The target was subunit C of bacterial NADH-quinone oxidoreductase, the respiratory enzyme also known as complex I.

Target sequence: MPEIDTSLLENKLPGFSKEFSGDILEVQDYRGDLTVVLSPKALRKALSFFKTQLSFEILMDIFAMDYSKFEPAPPERFSVIYNLYSLSRKRRVRLKLFLKEDGPEVESVHDLYASANWFEREAWDLFGIQFLGHPHLTRILCHNEFEGHPLRKDYPSDGYQQLRRASASLGL

The starting design was a helical minibinder of 83 residues.

Starting sequence: GSEIEELVKLIKEALERAIERLAEKAKEKKDEGSEEGYILESRIEYAKRMLERMEEYRDSESDEELIELMIIAIMFLRRFIRR

The two are predicted to dock like this:
């Protein structure tokens, strides 16, 4: 069972470990860069806490990972990663959520951080992570007619999209 | 017309430089045994997708899609200016 460094958490994220004790799955500190692995169900409450209680004003980034080819394998195939910054405290924190392979989904946070609107569309477009409650979860990088999610490790590398591009080029 | 093409060219060049810098950093982080190296590789693939789309849309007659892609690329590039 992973050990949770509650002293580190209390120092860097005051009150967080008490409030979310059952939802914190792992804490990592790499050269001062704090990562908290969190239960997906706690995401919205945790981000609200970070924003209102800990002054994490900025969501710098949301992106996804597909670990299907990783050794050793993590607990789940997909993760979604949230990079947060506090201007007033000059601190960074990373939240990581592992998502099940069958229907990877998590609640949208576009209403908590406006920048999430675009970042969630990126992750959907490229990895197929469903962001529940997003107002307009449509492709942003791939063509509207594109099929599949190209940064998944099992995405076909040949043939299918080439034929569609050739057909579009010919005006068919 | 030509102002949009100039901006597209500048953004593409910045993306290419960012990809090079990210590749160097990803190698460093992977050599250190850090998961960050693999995260950076995922970001590199994202940047390459933006370049591919910009090439496709540069020949397109739809300025709206190109402008949206430019905004996305600028937001992506800002992530590296600070770091």
């Amino acid at each position: 069972m992973p050990e949770i460094d509650t002293s580190l958490l209390e120092n860097k994220l005051p009150g967080f470990s008490k409030e979310f004790s059952g939802d914190i799955l792992e804490v990592q500190d790499y050269r001062g860069d704090l990562t908290v692995v969190l239960s997906p169900k706690a995401l919205r409450k945790a981000l609200s806490f970070f924003k209102t209680q800990l002054s994490f004003e900025i969501l710098m980034d949301i992106f996804a990972m597909d670990y299907s080819k990783f050794e050793p394998a993590p607990p789940e195939r997909f993760s979604v990663i949230y990079n947060l910054y506090s201007l007033s405290r000059k601190r960074r924190v990373r939240l990581k959520l592992f998502l099940k392979e069958d229907g990877p989904e998590v609640e949208s946070v576009h209403d908590l951080y406006a920048s999430a609107n675009w970042f969630e569309r990126e992750a959907w477009d490229l990895f197929g992570i469903q962001f529940l409650g997003h107002p307009h979860l449509t492709r942003i990088l791939c063509h509207n007619e594109f099929e599949g999610h190209p940064l998944r490790k099992d995405y076909p590398s040949d043939g299918y999209q080439q034929l569609r591009r050739a057909s579009a080029s010919l005006g068919l | 017309g030509s102002e949009i093409e100039e901006l597209v060219k500048l953004i593409k060049e910045a993306l290419e430089r960012a990809i090079e810098r990210l590749a160097e950093k990803a190698k460093e982080k992977k050599d250190e045994g850090s998961e960050e190296g693999y995260i950076l590789e995922s970001r590199i693939e994202y940047a390459k997708r933006m370049l591919e789309r910009m090439e496709e849309y540069r020949d397109s007659e739809s300025d709206e899609e190109l402008i949206e892609l430019m905004i996305i690329a600028i937001m992506f590039l800002r992530r590296f200016i600070r770091r």

The site spanned strands, helices and loops of the target. Its strands presented hydrophobic F63 and M65 alongside charged D61, R94 and K96. Its helices contributed W118, F119, E122 and L126, and its loops added Y67, F70, I140, L141, P150 and L151. The binder met this surface mainly with its second and third helices.

All structures and binding changes described here were computed from predicted interfaces, and none was measured. Each mutant was built on the baseline, the best design up to that point, and compared with it.

With I39F + L69H, the binder was predicted to bind worse, and it had no reliable pose. Binder I39, on helix 2, had rested against target F63, M65 and I81, while L69, on helix 3, only grazed target L141. A rigid aromatic ring may have crowded the first patch, or polar histidine may have suited the second poorly, but the two effects could not be separated.

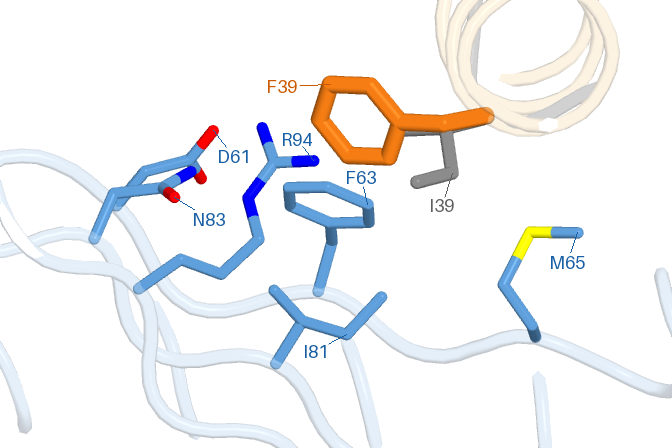
I39F overlaid on the baseline pose near target F63, M65 and I81, with the old side chain gray, the new one orange and target residues blue. Dashes in these pictures mark polar contacts in a single prediction; the discussion ignores those that don't recur across predictions.

For I71H, predicted affinity stayed about level. Neither isoleucine nor histidine held a steady target contact from this helix 3 position, which probably explained the tolerance. The starting design remained the baseline.

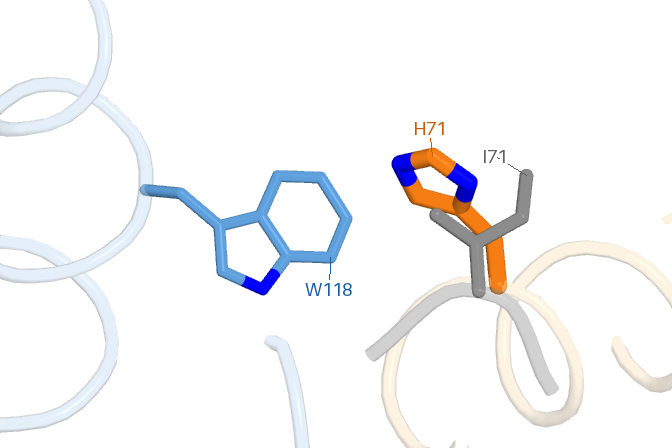
I71H, shown with target W118.

The R53Q mutant underperformed the baseline in predicted binding. Binder R53, on helix 2, had hydrogen-bonded to the backbone of target L141 and lain against H143. Glutamine can also donate hydrogen bonds, but it is shorter and uncharged, and it may have lacked the reach. Its pose was too uncertain to check.

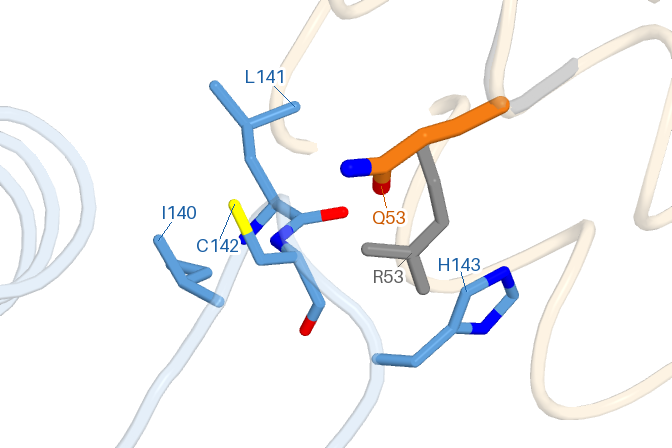
R53Q overlaid on the baseline pose beside target L141 and H143.

When A26Y was made, the binder was expected to bind better, and this mutant became the baseline. Position 26, on helix 1, had no lasting target contact before or after. Elsewhere, binder E35 gained packing against target Y67 and F70, and binder Y38 against M65. Binder E32 lost its hydrogen bond to target Y30, and I39 lost touch with I81. Any benefit was presumably indirect, perhaps through the way the binder's helices sat together.

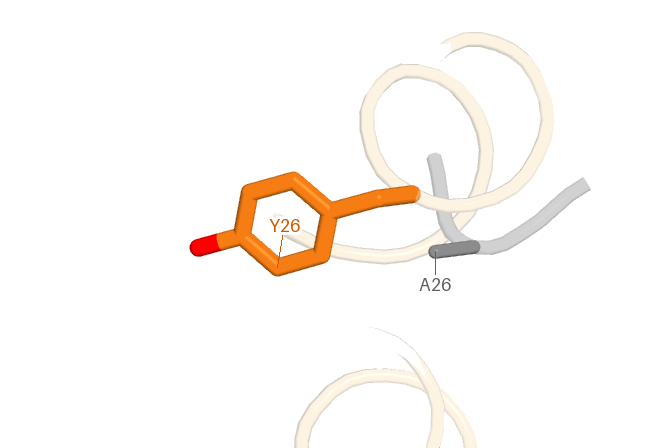
A26Y, with no target residue close enough to draw.

Predicted affinity rose with Y38L + I71H, and both replacements were carried forward. Binder Y38, on helix 2, had touched target M65, D66, Y67, F70 and K153 and hydrogen-bonded to the D66 backbone. Leucine kept only M65 and Y67, and H71 lost the W118 contact that I71 made in this baseline. The pose shifted, bringing binder E35 onto target M65 and breaking the salt bridge from binder R43 to target D61.

The earlier neutrality of I71H pointed toward Y38L, although that comparison had used a different baseline. A compact hydrophobic side chain may have let the helix settle better, even with fewer contacts of its own.

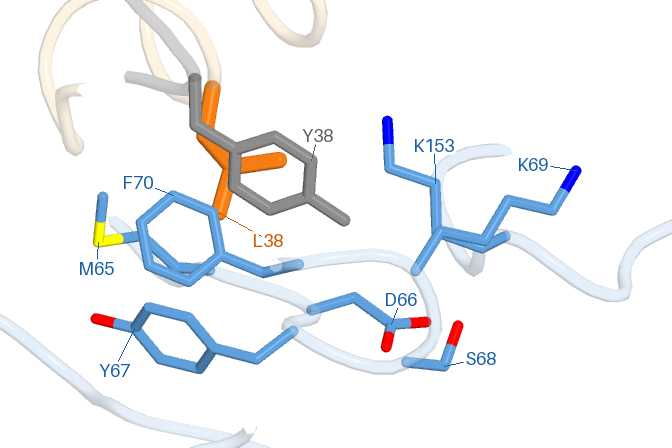
Y38L among target M65, D66, Y67, F70 and K153.

The E45D mutant fell far short of the baseline in predicted binding and gave no dependable pose. Binder E45, on helix 2, had leaned on target L151. Aspartate keeps the charge but has one less methylene and is less favorable in helices, so lost packing or a weakened helix could have been responsible.

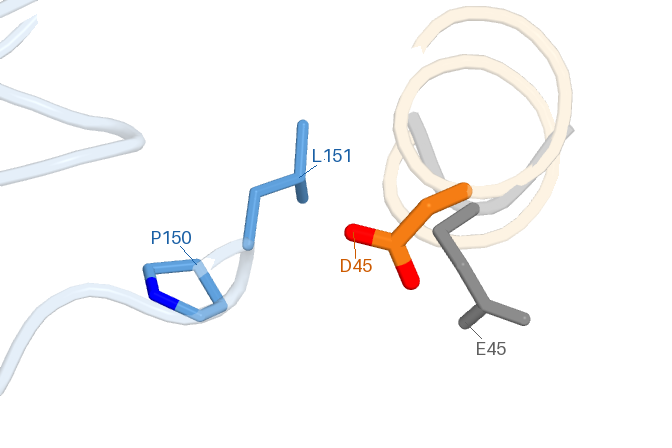
E45D overlaid on the baseline pose next to target P150 and L151.

With L38I + Y46A, the binder was predicted to bind far worse. Binder I38 still reached target M65, trading Y67 for F70. Binder Y46, midway along helix 2, had hydrogen-bonded to target E122 and packed against E122, L126 and L141, all of which alanine scarcely reached. The pose moved, and new salt bridges to target D61 and R121 did not compensate. Losing the tyrosine seemed the likelier cause, though neither replacement was tested alone.

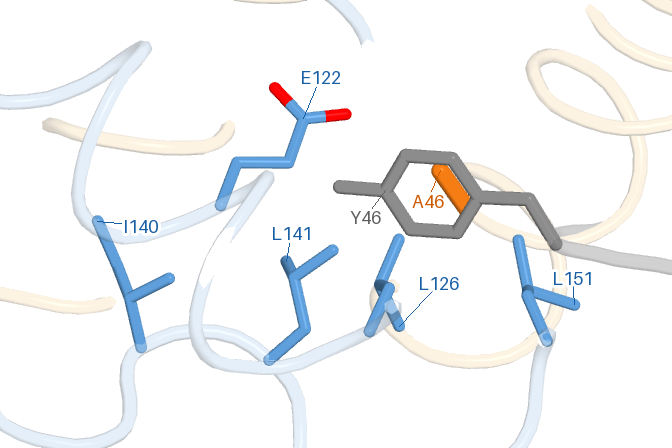
Y46A facing target E122, L126 and L141.

For R53S, computed affinity dropped steeply, and the binder could not be placed with confidence. Serine is far too short to reproduce arginine's packing on target L141 and H143 or its hydrogen bond to the L141 backbone. Together with R53Q, this suggested that the position needed a long side chain, and possibly a positive charge.

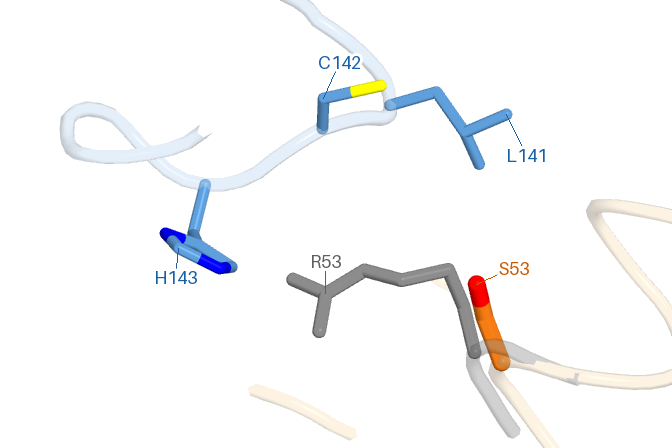
R53S overlaid on the baseline pose near target L141, C142 and H143.

The E32L mutant trailed the baseline in modelled binding. Binder position 32, in the loop before helix 2, made no persistent target contact with either side chain. The pose shifted, but the contacts did not explain the loss.

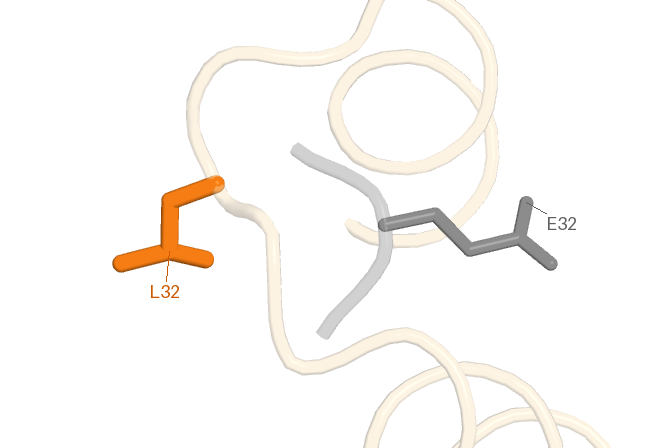
E32L, with the old binder laid onto the new pose and no target residue within drawing range.

When Y46W + R49W was introduced, binding was expected to be far weaker, and no trustworthy pose emerged. Binder R49, about a turn beyond Y46, had rested on target P150 and Y155. Two bulky indoles on one helix face may have overfilled the space, and tryptophan lacks the hydroxyl that tyrosine could offer target E122. The loss could not be assigned to either replacement.

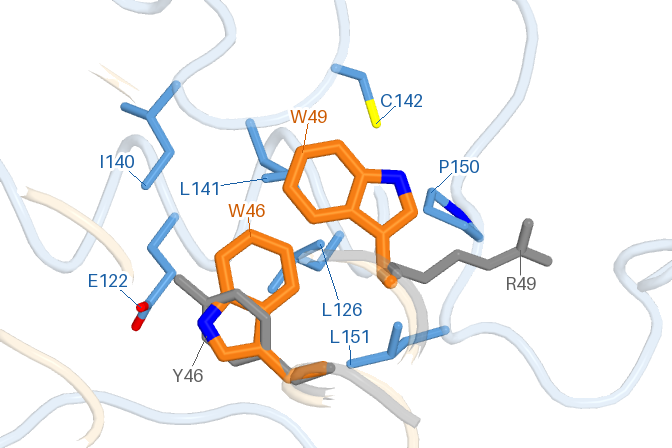
Y46W + R49W overlaid on the baseline pose among target E122, L126, L141 and P150.

Predicted affinity fell sharply with E56R + L69D, again without a reliable pose. Binder E56, late in helix 2, had no steady target contact in this baseline, and L69 only brushed target L141. Arginine might have been repelled by nearby target R164, while aspartate put a charge where a hydrophobic group had been. Either could have done the damage.

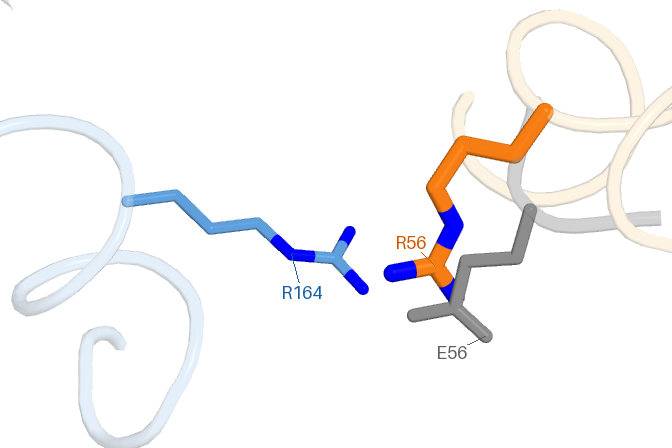
E56R overlaid on the baseline pose near target R164.

The L69Y mutant ranked far below the baseline in predicted binding, and its placement was uncertain. The leucine's slight contact with target L141 hardly accounted for so large a loss. Since histidine and aspartate had also appeared here in poorer mutants, L69 may have supported the binder's own packing or occupied a space unsuited to rings and polar groups.

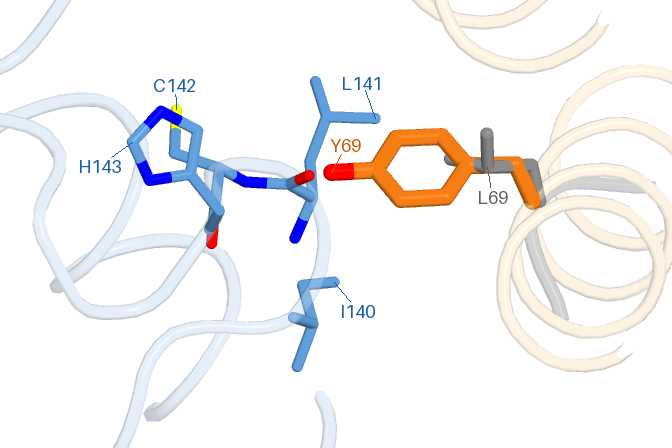
L69Y overlaid on the baseline pose beside target I140, L141 and H143.

With E35V, the binder was predicted to bind much worse and had no settled pose. Binder E35, at the start of helix 2, had packed against target M65 and Y67, hydrogen-bonded to Y67 and formed a salt bridge with K96. Short, nonpolar valine can make neither polar interaction, which was the likely reason.

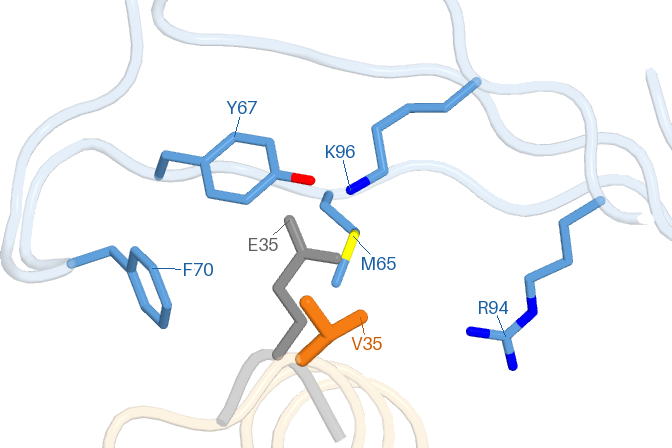
E35V overlaid on the baseline pose near target M65, Y67 and K96.

For F80L, computed affinity went down. Binder F80, near the end of helix 3, had made only glancing contact with target D61, and leucine made no steady contact. Binder R43 regained its salt bridge to D61 and H71 reached target W118, so the contacts gave no clear reason for the decline. The ring may have helped support the binder's fold.

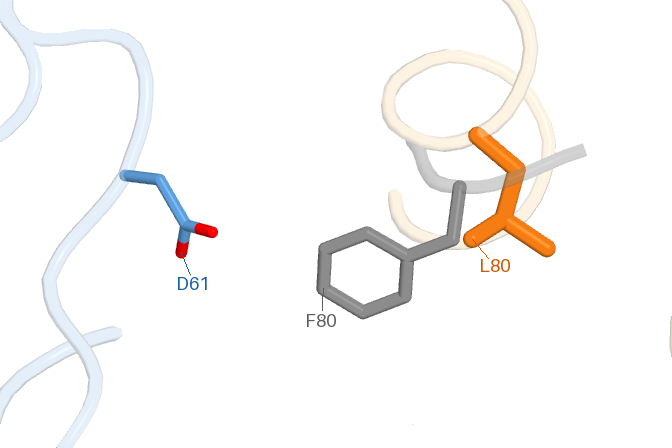
F80L, shown with target D61.

The L38K mutant lagged far behind the baseline in predicted binding and yielded no convincing pose. Binder L38 had sat against target M65 and Y67. Lysine would bring a positive charge to that largely nonpolar patch, close to target K153, so both the cost of burying it and repulsion were plausible explanations.

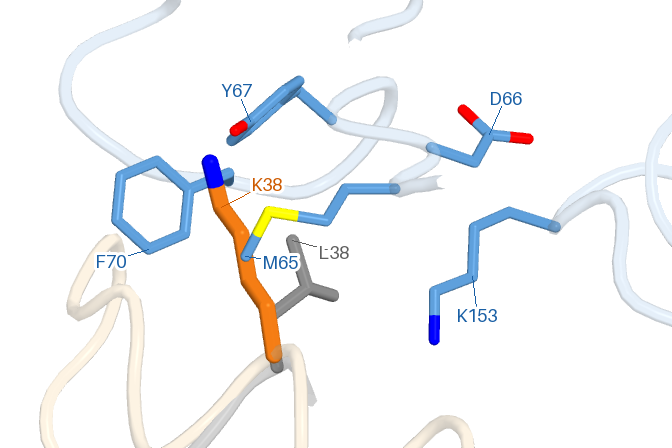
L38K overlaid on the baseline pose among target M65, Y67, F70 and K153.

When R49Y was made, the binder was expected to bind worse. The arginine had packed against target P150 and Y155, whereas tyrosine touched L141, C142, P150 and Y160. The wider set of contacts brought no benefit, perhaps because a broad, rigid ring fitted awkwardly between these loop residues.

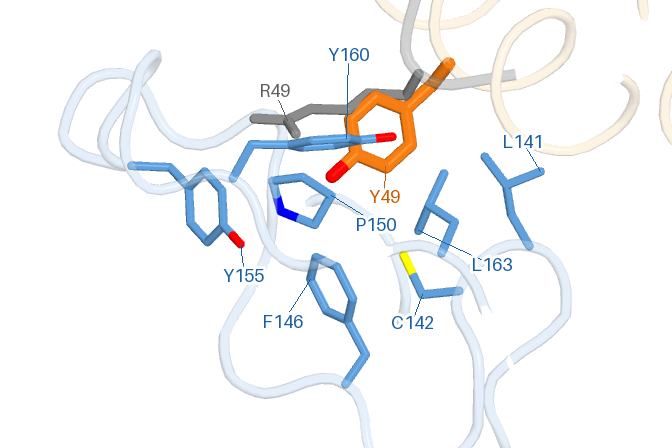
R49Y among target L141, C142, P150 and Y160.

Predicted affinity climbed steeply with R49L, which became the baseline. Binder L49 kept the contact with target P150 and exchanged Y155 for L151. Further along the helix, binder E52 and R53 gained packing on target L163, and R53 also on R164. Binder Y46 and M50 came away from target L141, and R53 gave up its hydrogen bond to that residue's backbone, so that bond was evidently dispensable.

Leucine, smaller than arginine or tyrosine, probably matched the nonpolar proline and leucine better and let the helix meet the target's C-terminal stretch.

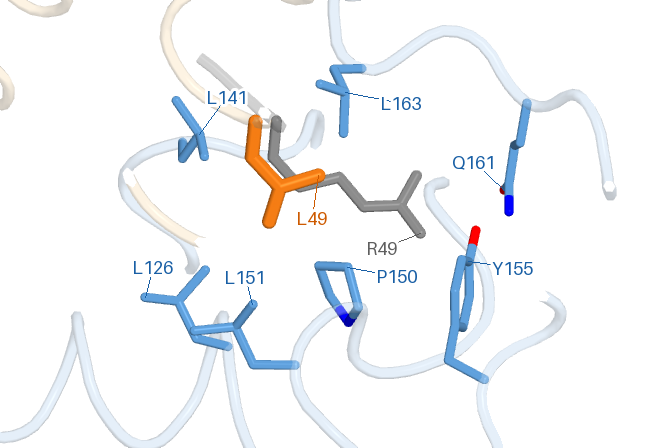
R49L with target P150, L151, Y155 and L163.

The I39M + R78M mutant roughly matched the baseline in predicted binding and was not carried forward. Binder I39 had packed on target F63 and M65, while methionine only skimmed M65. Position 78, on helix 3, had no steady target contact either way. The thinner packing appeared tolerable, unless the two replacements offset each other.

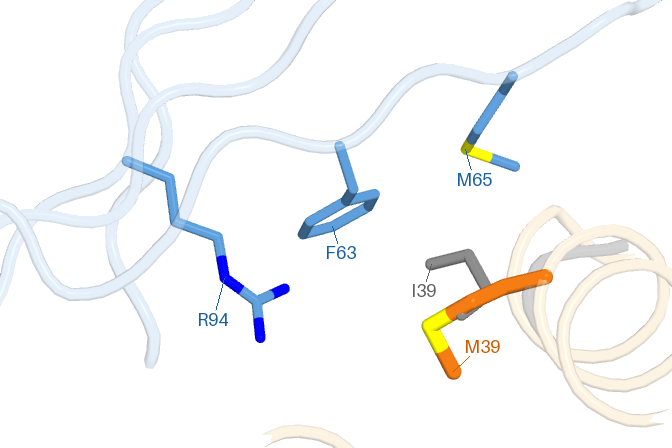
I39M near target F63, M65 and R94.

The best design overall was the starting binder with A26Y + Y38L + R49L + I71H. It was predicted to bind far better than the start, with a confidently modelled interface.

Final sequence: GSEIEELVKLIKEALERAIERLAEKYKEKKDEGSEEGLILESRIEYAKLMLERMEEYRDSESDEELIELMHIAIMFLRRFIRR

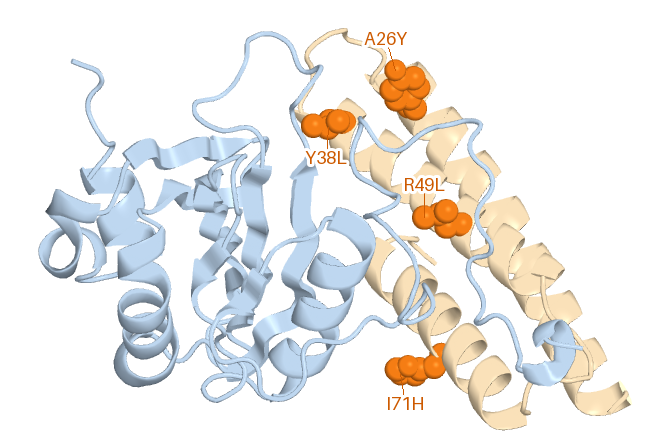
The whole final complex, with the target pale blue, the binder pale orange and side chains that differ from the start as orange spheres.

Taken together, the predictions favored a binder whose helix 2 carried compact hydrophobic side chains between longer polar ones. Leucine suited position 38, against target M65, Y67 and F70, and position 49, against target P150 and L151. They favored keeping E35 for target Y67 and K96, the full length of glutamate at 45, and a long arginine at 53, which ended up against target L141, L163 and R164. Tyrosine at 46, hydrogen-bonded to target E122, also appeared important, although it was only replaced in double mutants.

Other contacts in the final model were not tested individually. Binder I39 covered target F63 and M65, I72 and M75 packed around target W118, and R79 formed salt bridges with target D61 and E122. Binder E56 and E61 engaged target R164.

The predictions disfavored shortening 45 or 53, valine at 35, lysine at 38 and an aromatic ring at 49. They also favored retaining binder E32, L69 and F80 and adopting Y26, even though these touched the target little or not at all. Extra contacts alone did not ensure better predicted binding, and the size and chemistry of each side chain appeared to matter more.